# Mutations in a minibinder strand and helix at the thioredoxin surface

The target is thioredoxin from Gemmatimonadota.

Target sequence: MSVDTTKAGVLEVTDETFAVEVEGAPGLVLVDFGAAWCGPCRMMDPAVKQIAGDYAGRVKVAKVDTDANPQVSTRFNIRSLPTFLIFRDGKVVDQVIGAVPRQAIENKLAALL

Starting binder sequence: PPVIEDLEIEPDPGVVLSDDDMQEILDFVQEVAEENPEDGYYYLFYFIIRGKRVFIEFRRRHQ

Modelled complex:
């Protein structure tokens, strides 16, 4: 049993848990695809954590490290980092590419809620 | 069509971009700009192409 390093309100998801935690979750899931070496990804960490807190109970927030989880990354054709995929009832319904103002992500979530 | 401004393409140290790599990067930048309707802020991301890490920054402006 490996230790889960979930940040406050952000669930770390892997190749093994993605189906259950993201595709098996009802409602909206925001998935942050990134990597430790990715500066723009780290720039977004505070915003993603705040979204997780502000949207608790309405949007599940998850993070995938693409270096550690190549199967999920390949399956969803992740070609850039960060990439945010928005799932609804297990299906991708929208995305956000790159480090952007938090409001850009929230606008898409609001349109889907 | 959206206008791409202030485009910066910075491959990781030691990475050499072929003409084909560059064309794929430019196509991807255009796709990102067309997909997002909002103007006025910078997109910052790494694009990964054939194992190459390329930092990309640009601003989109509506014509």
């Amino acid at each position: 049993m490996s230790v889960d390093t979930t940040k406050a309100g952000v669930l770390e998801v892997t190749d093994e848990t993605f189906a259950v935690e993201v595709e098996g979750a009802p409602g909206l899931v925001l998935v942050d695809f990134g990597a430790a070496w990715c500066g723009p990804c780290r720039m977004m960490d505070p915003a993603v954590k705040q979204i997780a807190g502000d949207y608790a109970g309405r949007v599940k927030v998850a993070k995938v490290d693409t270096d550690a989880n190549p199967q999920v990354s390949t399956r969803f054709n992740i070609r850039s980092l960060p990439t945010f995929l928005i799932f609804r009832d297990g299906k991708v319904v929208d995305q956000v590419i790159g480090a952007v103002p938090r409001q850009a992500i929230e606008n898409k979530l609001a349109a889907l809620l | 069509p959206p206008v791409i401004e202030d485009l910066e393409i910075e491959p990781d140290p030691g990475v050499v971009l072929s003409d084909d790599d560059m064309q794929e990067i430019l196509d991807f930048v255009q796709e990102v700009a067309e997909e997002n309707p909002e103007d006025g802020y910078y997109y910052l991301f790494y694009f990964i192409i054939r194992g190459k890490r390329v930092f990309i920054e640009f601003r989109r402006r509506h014509q």

All structures and binding outcomes described here are computed predictions; none has been measured.

## The binder's helix 1 and strand 3 near the target's Arg79

For the binder carrying glutamate 35 to leucine, tyrosine 46 to histidine and phenylalanine 47 to histidine, association with the target is predicted to be disfavored relative to the parent, which stays unchanged. In helix 1, Glu35 hydrogen-bonds to the target's Gln95 but sits near the like-charged Asp94; Leu35 only rests on Gln95. In strand 3, His46 keeps Tyr46's contacts with the target's Trp37, Cys38 and Pro40, and His47 adds hydrogen bonds at Arg79 and Ser80. Leucine's inability to replace the lost hydrogen bond may contribute.

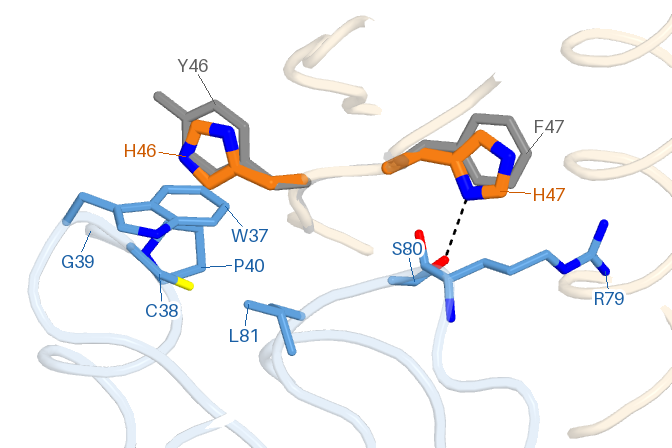
Tyrosine 46 to histidine and phenylalanine 47 to histidine, old side chains gray and new ones orange, with the target's Trp37, Pro40, Arg79 and Ser80 among the residues in blue. Dashes in these pictures mark polar contacts in a single prediction; the description keeps to bonds found in a majority of the models.

Probably, asparagine 36 to glutamine, phenylalanine 45 to tyrosine and tyrosine 46 to phenylalanine leave the binder gripping the target just as tightly, so the prediction gives no reason to replace the parent. In the loop after helix 1, Asn36 makes only slight contact with the target's Lys108, whereas Gln36 reaches Val96 and Ile97 and hydrogen-bonds to the backbone of Ile97. Tyr45 stays against Ser80, Ile97 and Gly98, and Phe46 against Trp37, Cys38 and Pro40. The contacts gained at Gln36 do not explain why the prediction is level.

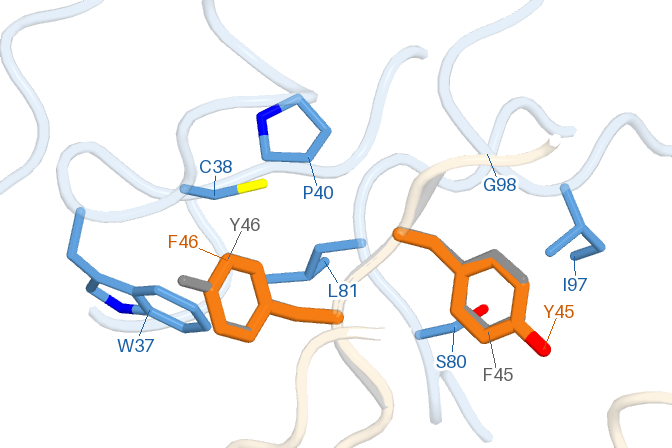
Tyrosine 46 to phenylalanine and phenylalanine 45 to tyrosine, with the target's Trp37, Pro40, Ser80 and Ile97 among the residues drawn.

The predicted effect of glutamate 31 to lysine, tyrosine 46 to threonine and phenylalanine 55 to tyrosine on binding is detrimental, and the parent is kept. Glu31, in helix 1, forms a salt bridge with the target's Arg79; Lys31 makes no steady contact. Thr46 still meets Trp37 but loses Cys38 and Pro40, while Tyr55, in strand 4, stays on Pro40. A plausible reason is charge: lysine is positive, like Arg79, and cannot form that salt bridge.

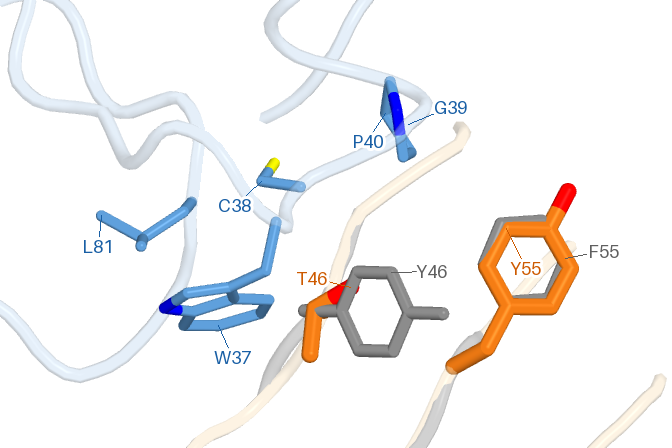
Tyrosine 46 to threonine and phenylalanine 55 to tyrosine, with the target's Trp37, Cys38, Pro40 and Leu81 among the residues drawn.

## Strand 3 across the target's Trp37 and Pro40

The binder is altered by asparagine 36 to glutamine, leucine 44 to methionine and isoleucine 48 to leucine. Its grip on the target is thereby predicted to tighten, and all of these mutations pass into the new parent. Gln36 again reaches Val96 and Ile97 and hydrogen-bonds to the backbone of Ile97. Met44 adds the target's Met43 to the Pro40 contact held by Leu44, and Leu48 adds Arg79 and Leu81 to Ile48's contact with Trp37. The extra apolar contact probably helps, though the gain cannot be assigned to any single mutation.

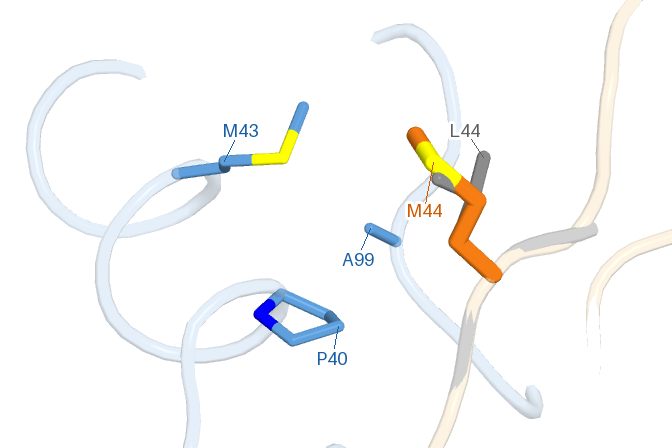
Leucine 44 to methionine, with the target's Pro40, Met43 and Ala99.

Mutant methionine 44 to phenylalanine, tyrosine 46 to phenylalanine and arginine 50 to lysine; target binding is predicted to be diminished, and the parent stands. Phe44 keeps Pro40 and Met43 and adds Ala99. Phe46 holds Trp37 and Pro40 but loses Cys38. Residue 50, in the loop after strand 3, has no steady target contact as either arginine or lysine. These small changes do not account for the weaker prediction.

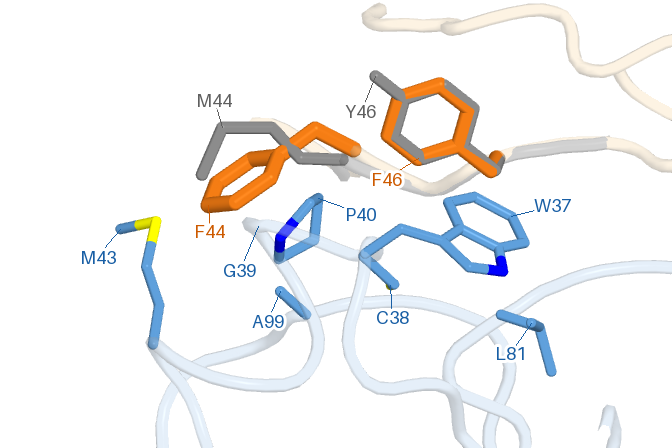
Tyrosine 46 to phenylalanine and methionine 44 to phenylalanine, with the target's Trp37, Pro40, Met43 and Ala99 among the residues drawn.

Predicted binding by the variant with phenylalanine 45 to methionine, leucine 48 to glutamine and phenylalanine 55 to tyrosine trails that of the parent, which is retained. Met45 covers the same Ser80, Ile97 and Gly98 as Phe45, and Tyr55 remains on Pro40. Gln48 keeps Trp37 but gives up the side-chain contacts with Arg79 and Leu81, and the binder's Phe28 loses Ile97. Polar glutamine is probably a poorer match than leucine for apolar Leu81.

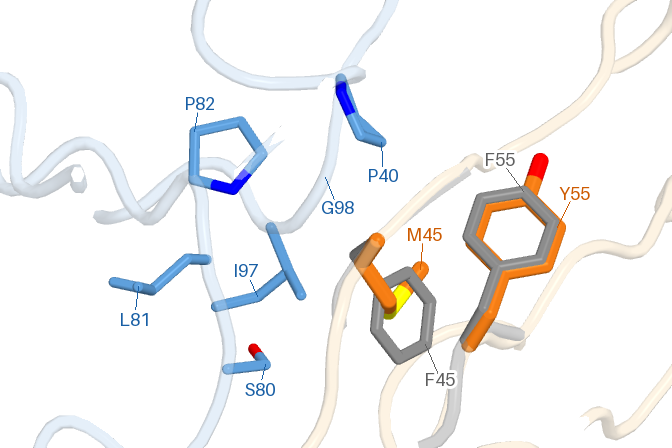
Phenylalanine 45 to methionine and phenylalanine 55 to tyrosine, with the target's Pro40, Ser80, Ile97 and Gly98 among the residues drawn.

## Phe28 of helix 1 and the strand beside it

For the binder carrying phenylalanine 28 to tryptophan, phenylalanine 45 to methionine and arginine 53 to phenylalanine, association with the target is predicted to be strongly disfavored relative to the parent, which does not change. In helix 1, Trp28 keeps Ser80 and Ile97 but loses Arg79. Met45 again matches Phe45's contacts, and Phe53, in strand 4, stays on Trp37 as Arg53 does. The binder's Glu24 gains a salt bridge with Arg79, yet Leu48 loses Trp37 and Leu81. Tryptophan's greater bulk may disturb its surroundings, but the contacts do not explain so large a drop.

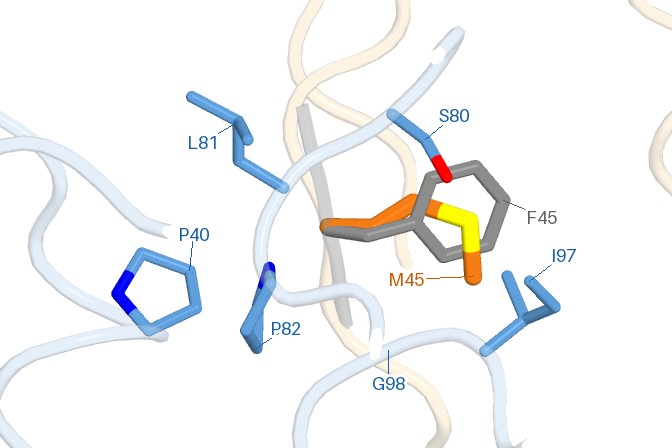
Phenylalanine 45 to methionine, with the target's Pro40, Ser80, Ile97 and Gly98 among the residues drawn.

Probably, phenylalanine 28 to histidine, phenylalanine 47 to alanine and leucine 48 to valine leave the binder holding the target far less tightly, and the parent remains. His28 hydrogen-bonds to Ser80 but loses Arg79 and Ile97. Ala47 has little hold on Arg79, where Phe47 lay. Val48 keeps its backbone pairing with Arg79 but none of leucine's side-chain contacts. The smaller side chains at 47 and 48 likely leave target surface uncovered.

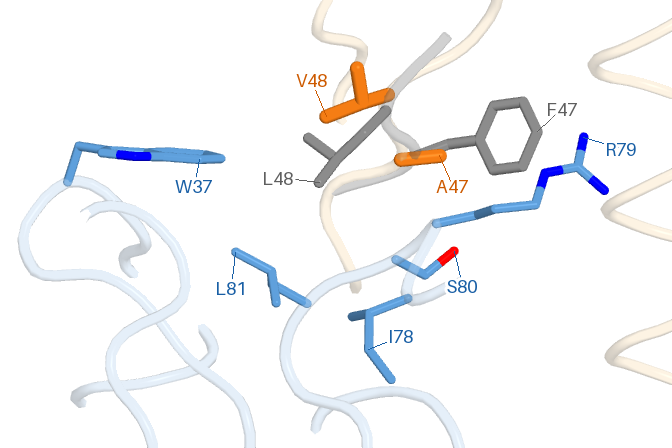
Leucine 48 to valine and phenylalanine 47 to alanine, with the target's Trp37, Arg79, Ser80 and Leu81 among the residues drawn.

The predicted effect of serine 18 to aspartate, phenylalanine 45 to tyrosine and tyrosine 46 to phenylalanine on binding is favorable, and all of these mutations enter the new parent. Residue 18, in a loop, has no steady target contact before or after. The binder shifts on the target: Tyr45 now takes Trp37, Cys38 and Pro40, formerly held by Tyr46, together with the backbone pairing to Leu81, while Phe46 moves onto Arg79. Glu24 gains a salt bridge with Arg79. The same swap at 45 and 46 came without a shift in the earlier, level design, so the new placement may matter more than the swap itself.

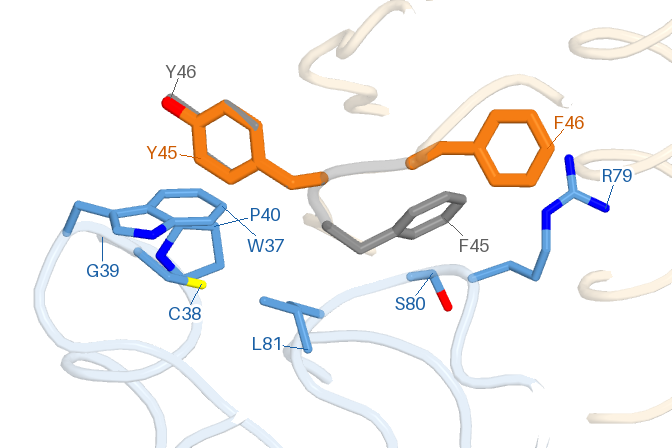
Phenylalanine 45 to tyrosine and tyrosine 46 to phenylalanine, with the target's Trp37, Pro40, Arg79 and Leu81 among the residues drawn.

## Strand 3 and the target's Pro40–Met43 patch

The binder is altered by tyrosine 42 to phenylalanine, tyrosine 43 to leucine and phenylalanine 46 to leucine. Its grip on the target is thereby predicted to loosen greatly, leaving the parent in place. Phe42 stays on Val100 and Leu46 on Arg79. Leu43 keeps Pro40 and the backbone pairing with Ala99 but loses Met43, which Tyr43 also covers. Farther off, Phe28 loses Ile97, and Gln36 loses its packing against Val96 and Ile97. Leucine lacks tyrosine's aromatic ring, which may matter at 43.

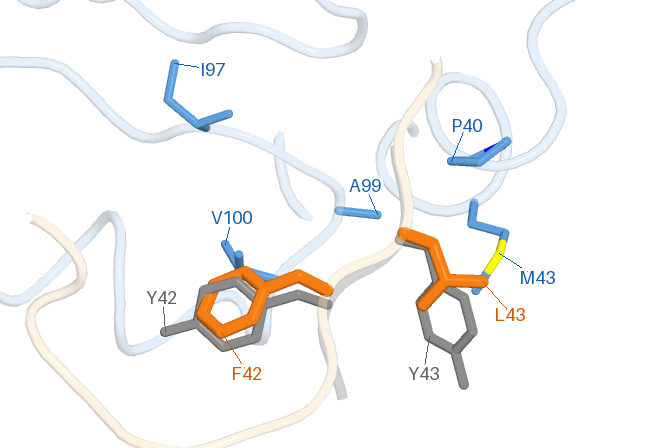
Tyrosine 43 to leucine and tyrosine 42 to phenylalanine, with the target's Pro40, Met43, Ala99 and Val100 among the residues drawn.

Mutant glutamate 24 to alanine, tyrosine 43 to phenylalanine and leucine 48 to tyrosine; target binding is predicted to be greatly diminished, and the parent is unchanged. Ala24, in helix 1, has no steady contact where Glu24 forms its salt bridge with Arg79. The binder shifts, and Phe43 leaves Pro40 and Met43 for Val100. Tyr48 gains Trp37 and Leu81, where Leu48 has only a slight touch on Arg79. Loss of the salt bridge, which uncharged alanine cannot make, probably contributes.

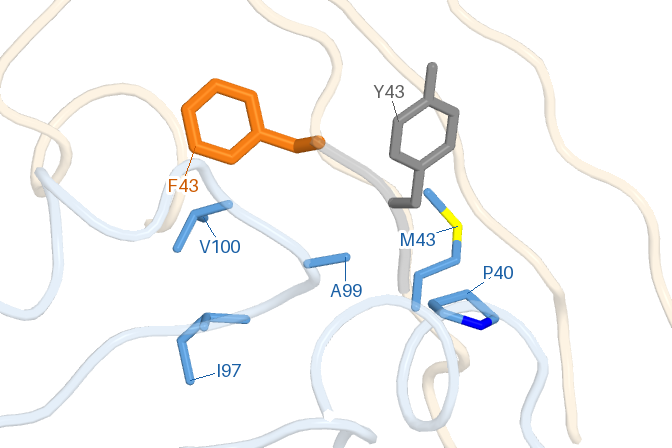
Tyrosine 43 to phenylalanine, with the target's Pro40, Met43, Ala99 and Val100 among the residues drawn.

Predicted binding by the variant with glutamate 38 to valine, tyrosine 45 to alanine and phenylalanine 46 to tyrosine trails far behind that of the parent, which is kept. Glu38, in the loop before strand 3, lies on Ala104 and hydrogen-bonds to Asn107; Val38 does little more than graze Ala104. Ala45 is only loosely placed, and after a shift Tyr46 takes over Trp37, Cys38 and Pro40. Tyr43 loses Pro40 and Met43. Alanine is probably too small to hold tyrosine's place at 45.

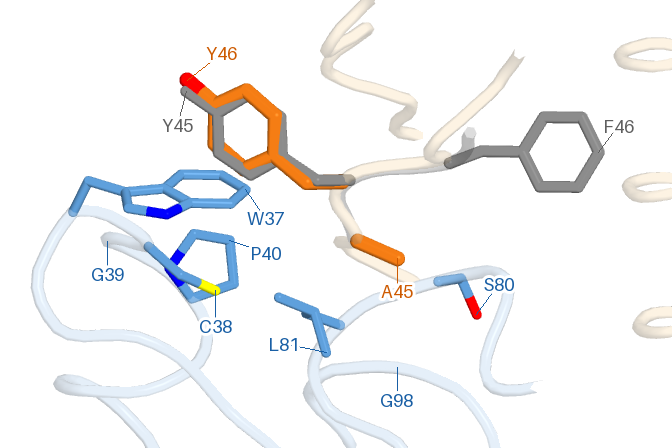
Tyrosine 45 to alanine and phenylalanine 46 to tyrosine, with the target's Trp37, Cys38, Pro40 and Leu81 among the residues drawn.

For the binder carrying tyrosine 43 to serine, methionine 44 to tyrosine and leucine 48 to glutamine, association with the target is predicted to be strongly disfavored relative to the parent, which stays. Ser43 loses Pro40, Met43 and the backbone pairing, keeping only a trace of contact with Ala99. Tyr44 moves from Met44's place on Gly98 to Pro40, and Gln48 gains a backbone pairing with Arg79. Small serine probably cannot cover the patch that Tyr43 fills.

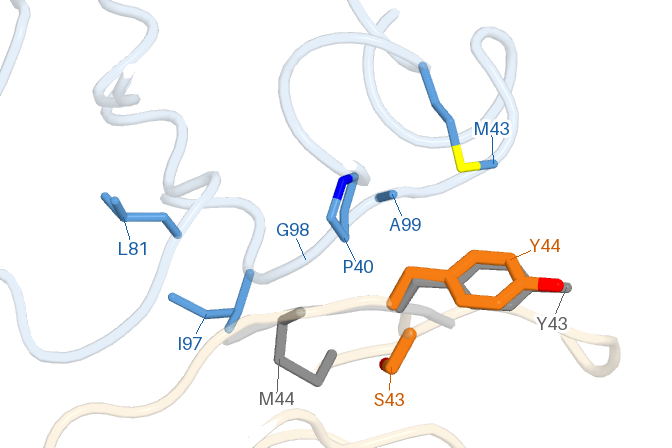
Methionine 44 to tyrosine and tyrosine 43 to serine, with the target's Pro40, Met43, Gly98 and Ala99 among the residues drawn.

Probably, tyrosine 43 to glutamate, phenylalanine 46 to tyrosine and arginine 53 to glutamate leave the binder holding the target far less tightly, so the parent persists. Glu43 keeps Pro40 and the backbone pairing with Ala99 but loses Met43. Tyr46 stays on Arg79, while Glu53 nearly loses Trp37. Placing negative charge beside these largely apolar residues is a likely cost.

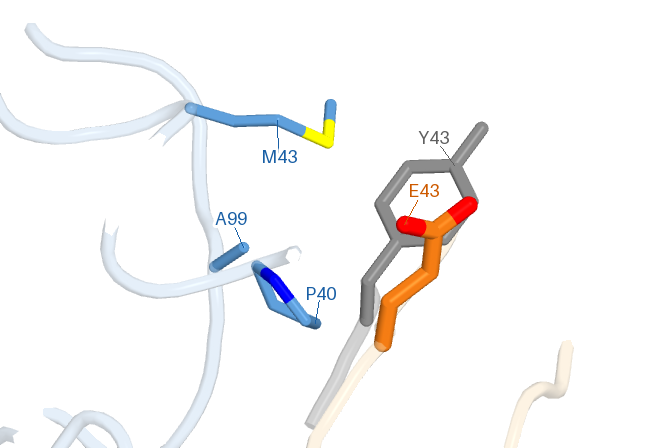
Tyrosine 43 to glutamate, with the target's Pro40, Met43 and Ala99.

## The Glu38 loop and the ends of the contact surface

The predicted effect of phenylalanine 28 to leucine, glutamate 38 to aspartate and leucine 48 to isoleucine on binding is strongly detrimental, and the parent holds. Before the change, Phe28 lies on Ser80 and Ile97, Glu38 meets Ala104 and Asn107, and Leu48 only brushes Arg79. Afterward the binder has no reliable predicted placement, so its new contacts cannot be read and the cause stays open.

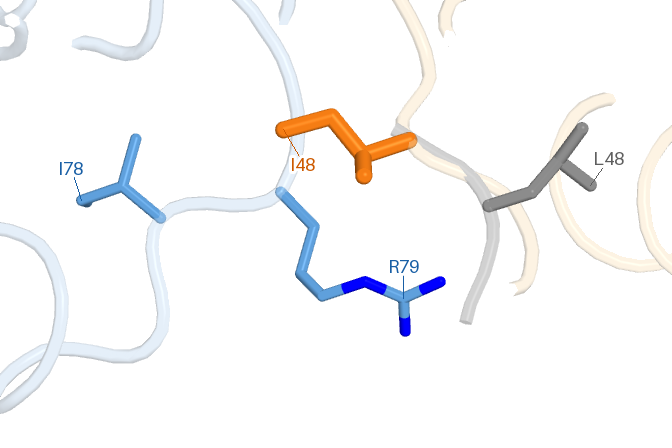
Leucine 48 to isoleucine, with the variant laid onto the earlier design's pose and the target's Ile78 and Arg79 drawn.

The binder is altered by glutamate 35 to tyrosine, glutamate 38 to methionine and arginine 53 to isoleucine. Its grip on the target is thereby predicted to loosen greatly, and the parent is retained. Tyr35 hydrogen-bonds to Asp94 and lies on Gln95, and Ile53 stays on Trp37. Met38 trades Ala104 and Asn107 for Val100 and Pro101, and in the shifted pose Tyr43 loses Pro40 and Met43. Apolar methionine cannot replace Glu38's hydrogen bond, which may contribute.

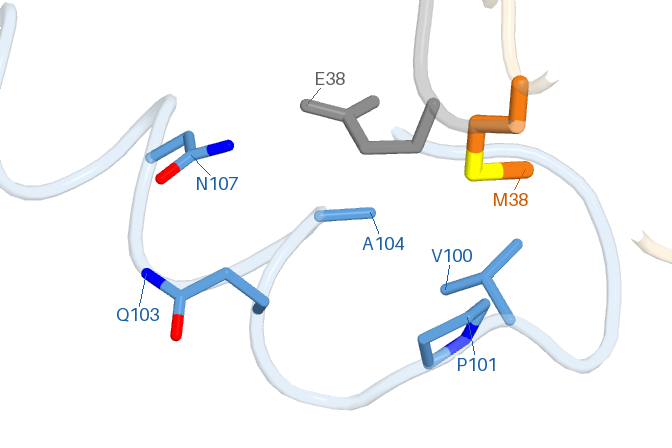
Glutamate 38 to methionine, with the target's Val100, Pro101, Ala104 and Asn107 among the residues drawn.

The best design overall is therefore the parent that entered this last comparison. It carries Asp18, Gln36, Met44, Tyr45, Phe46 and Leu48, and is predicted to bind far better than the starting binder.

Final binder sequence: PPVIEDLEIEPDPGVVLDDDDMQEILDFVQEVAEEQPEDGYYYMYFFLIRGKRVFIEFRRRHQ

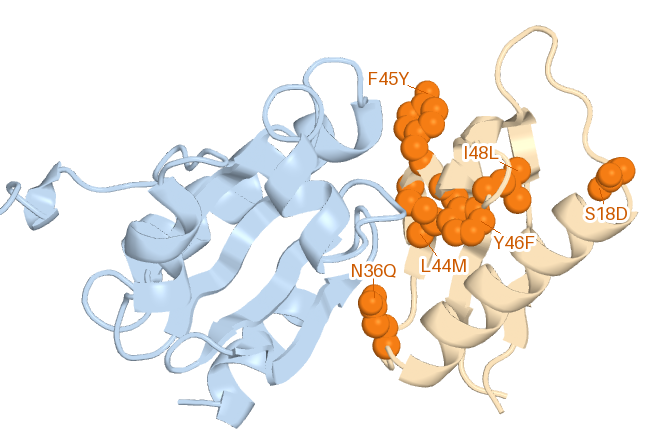
The whole final complex, target pale blue and binder pale orange, with the side chains that differ from the start as orange spheres.

## What this target wants from a binder

The predictions favor a strand 3 that lays aromatic side chains over the target's Trp37, Pro40 and Met43. Tyrosine looks best at 43, where leucine, phenylalanine, serine and glutamate all accompany large predicted losses, and at 45 in the final placement, where alanine does too. Phenylalanine suits 46 and 47, near Arg79.

In helix 1, the predictions favor phenylalanine at 28 against Ser80 and Ile97, since tryptophan, histidine and leucine all appear in much weaker designs. Glutamate at 24 offers Arg79 a salt bridge. In the loop, glutamine at 36 reaches Ile97, and glutamate at 38 meets Asn107; valine, aspartate and methionine at 38 all coincide with large losses.

What to avoid, on these predictions, is small or negatively charged side chains over Pro40 and Trp37, and the loss of negative charge facing Arg79. These lessons remain tentative: every design changes several positions together, so no single mutation is proven responsible, and some variants weaken while keeping most of their contacts.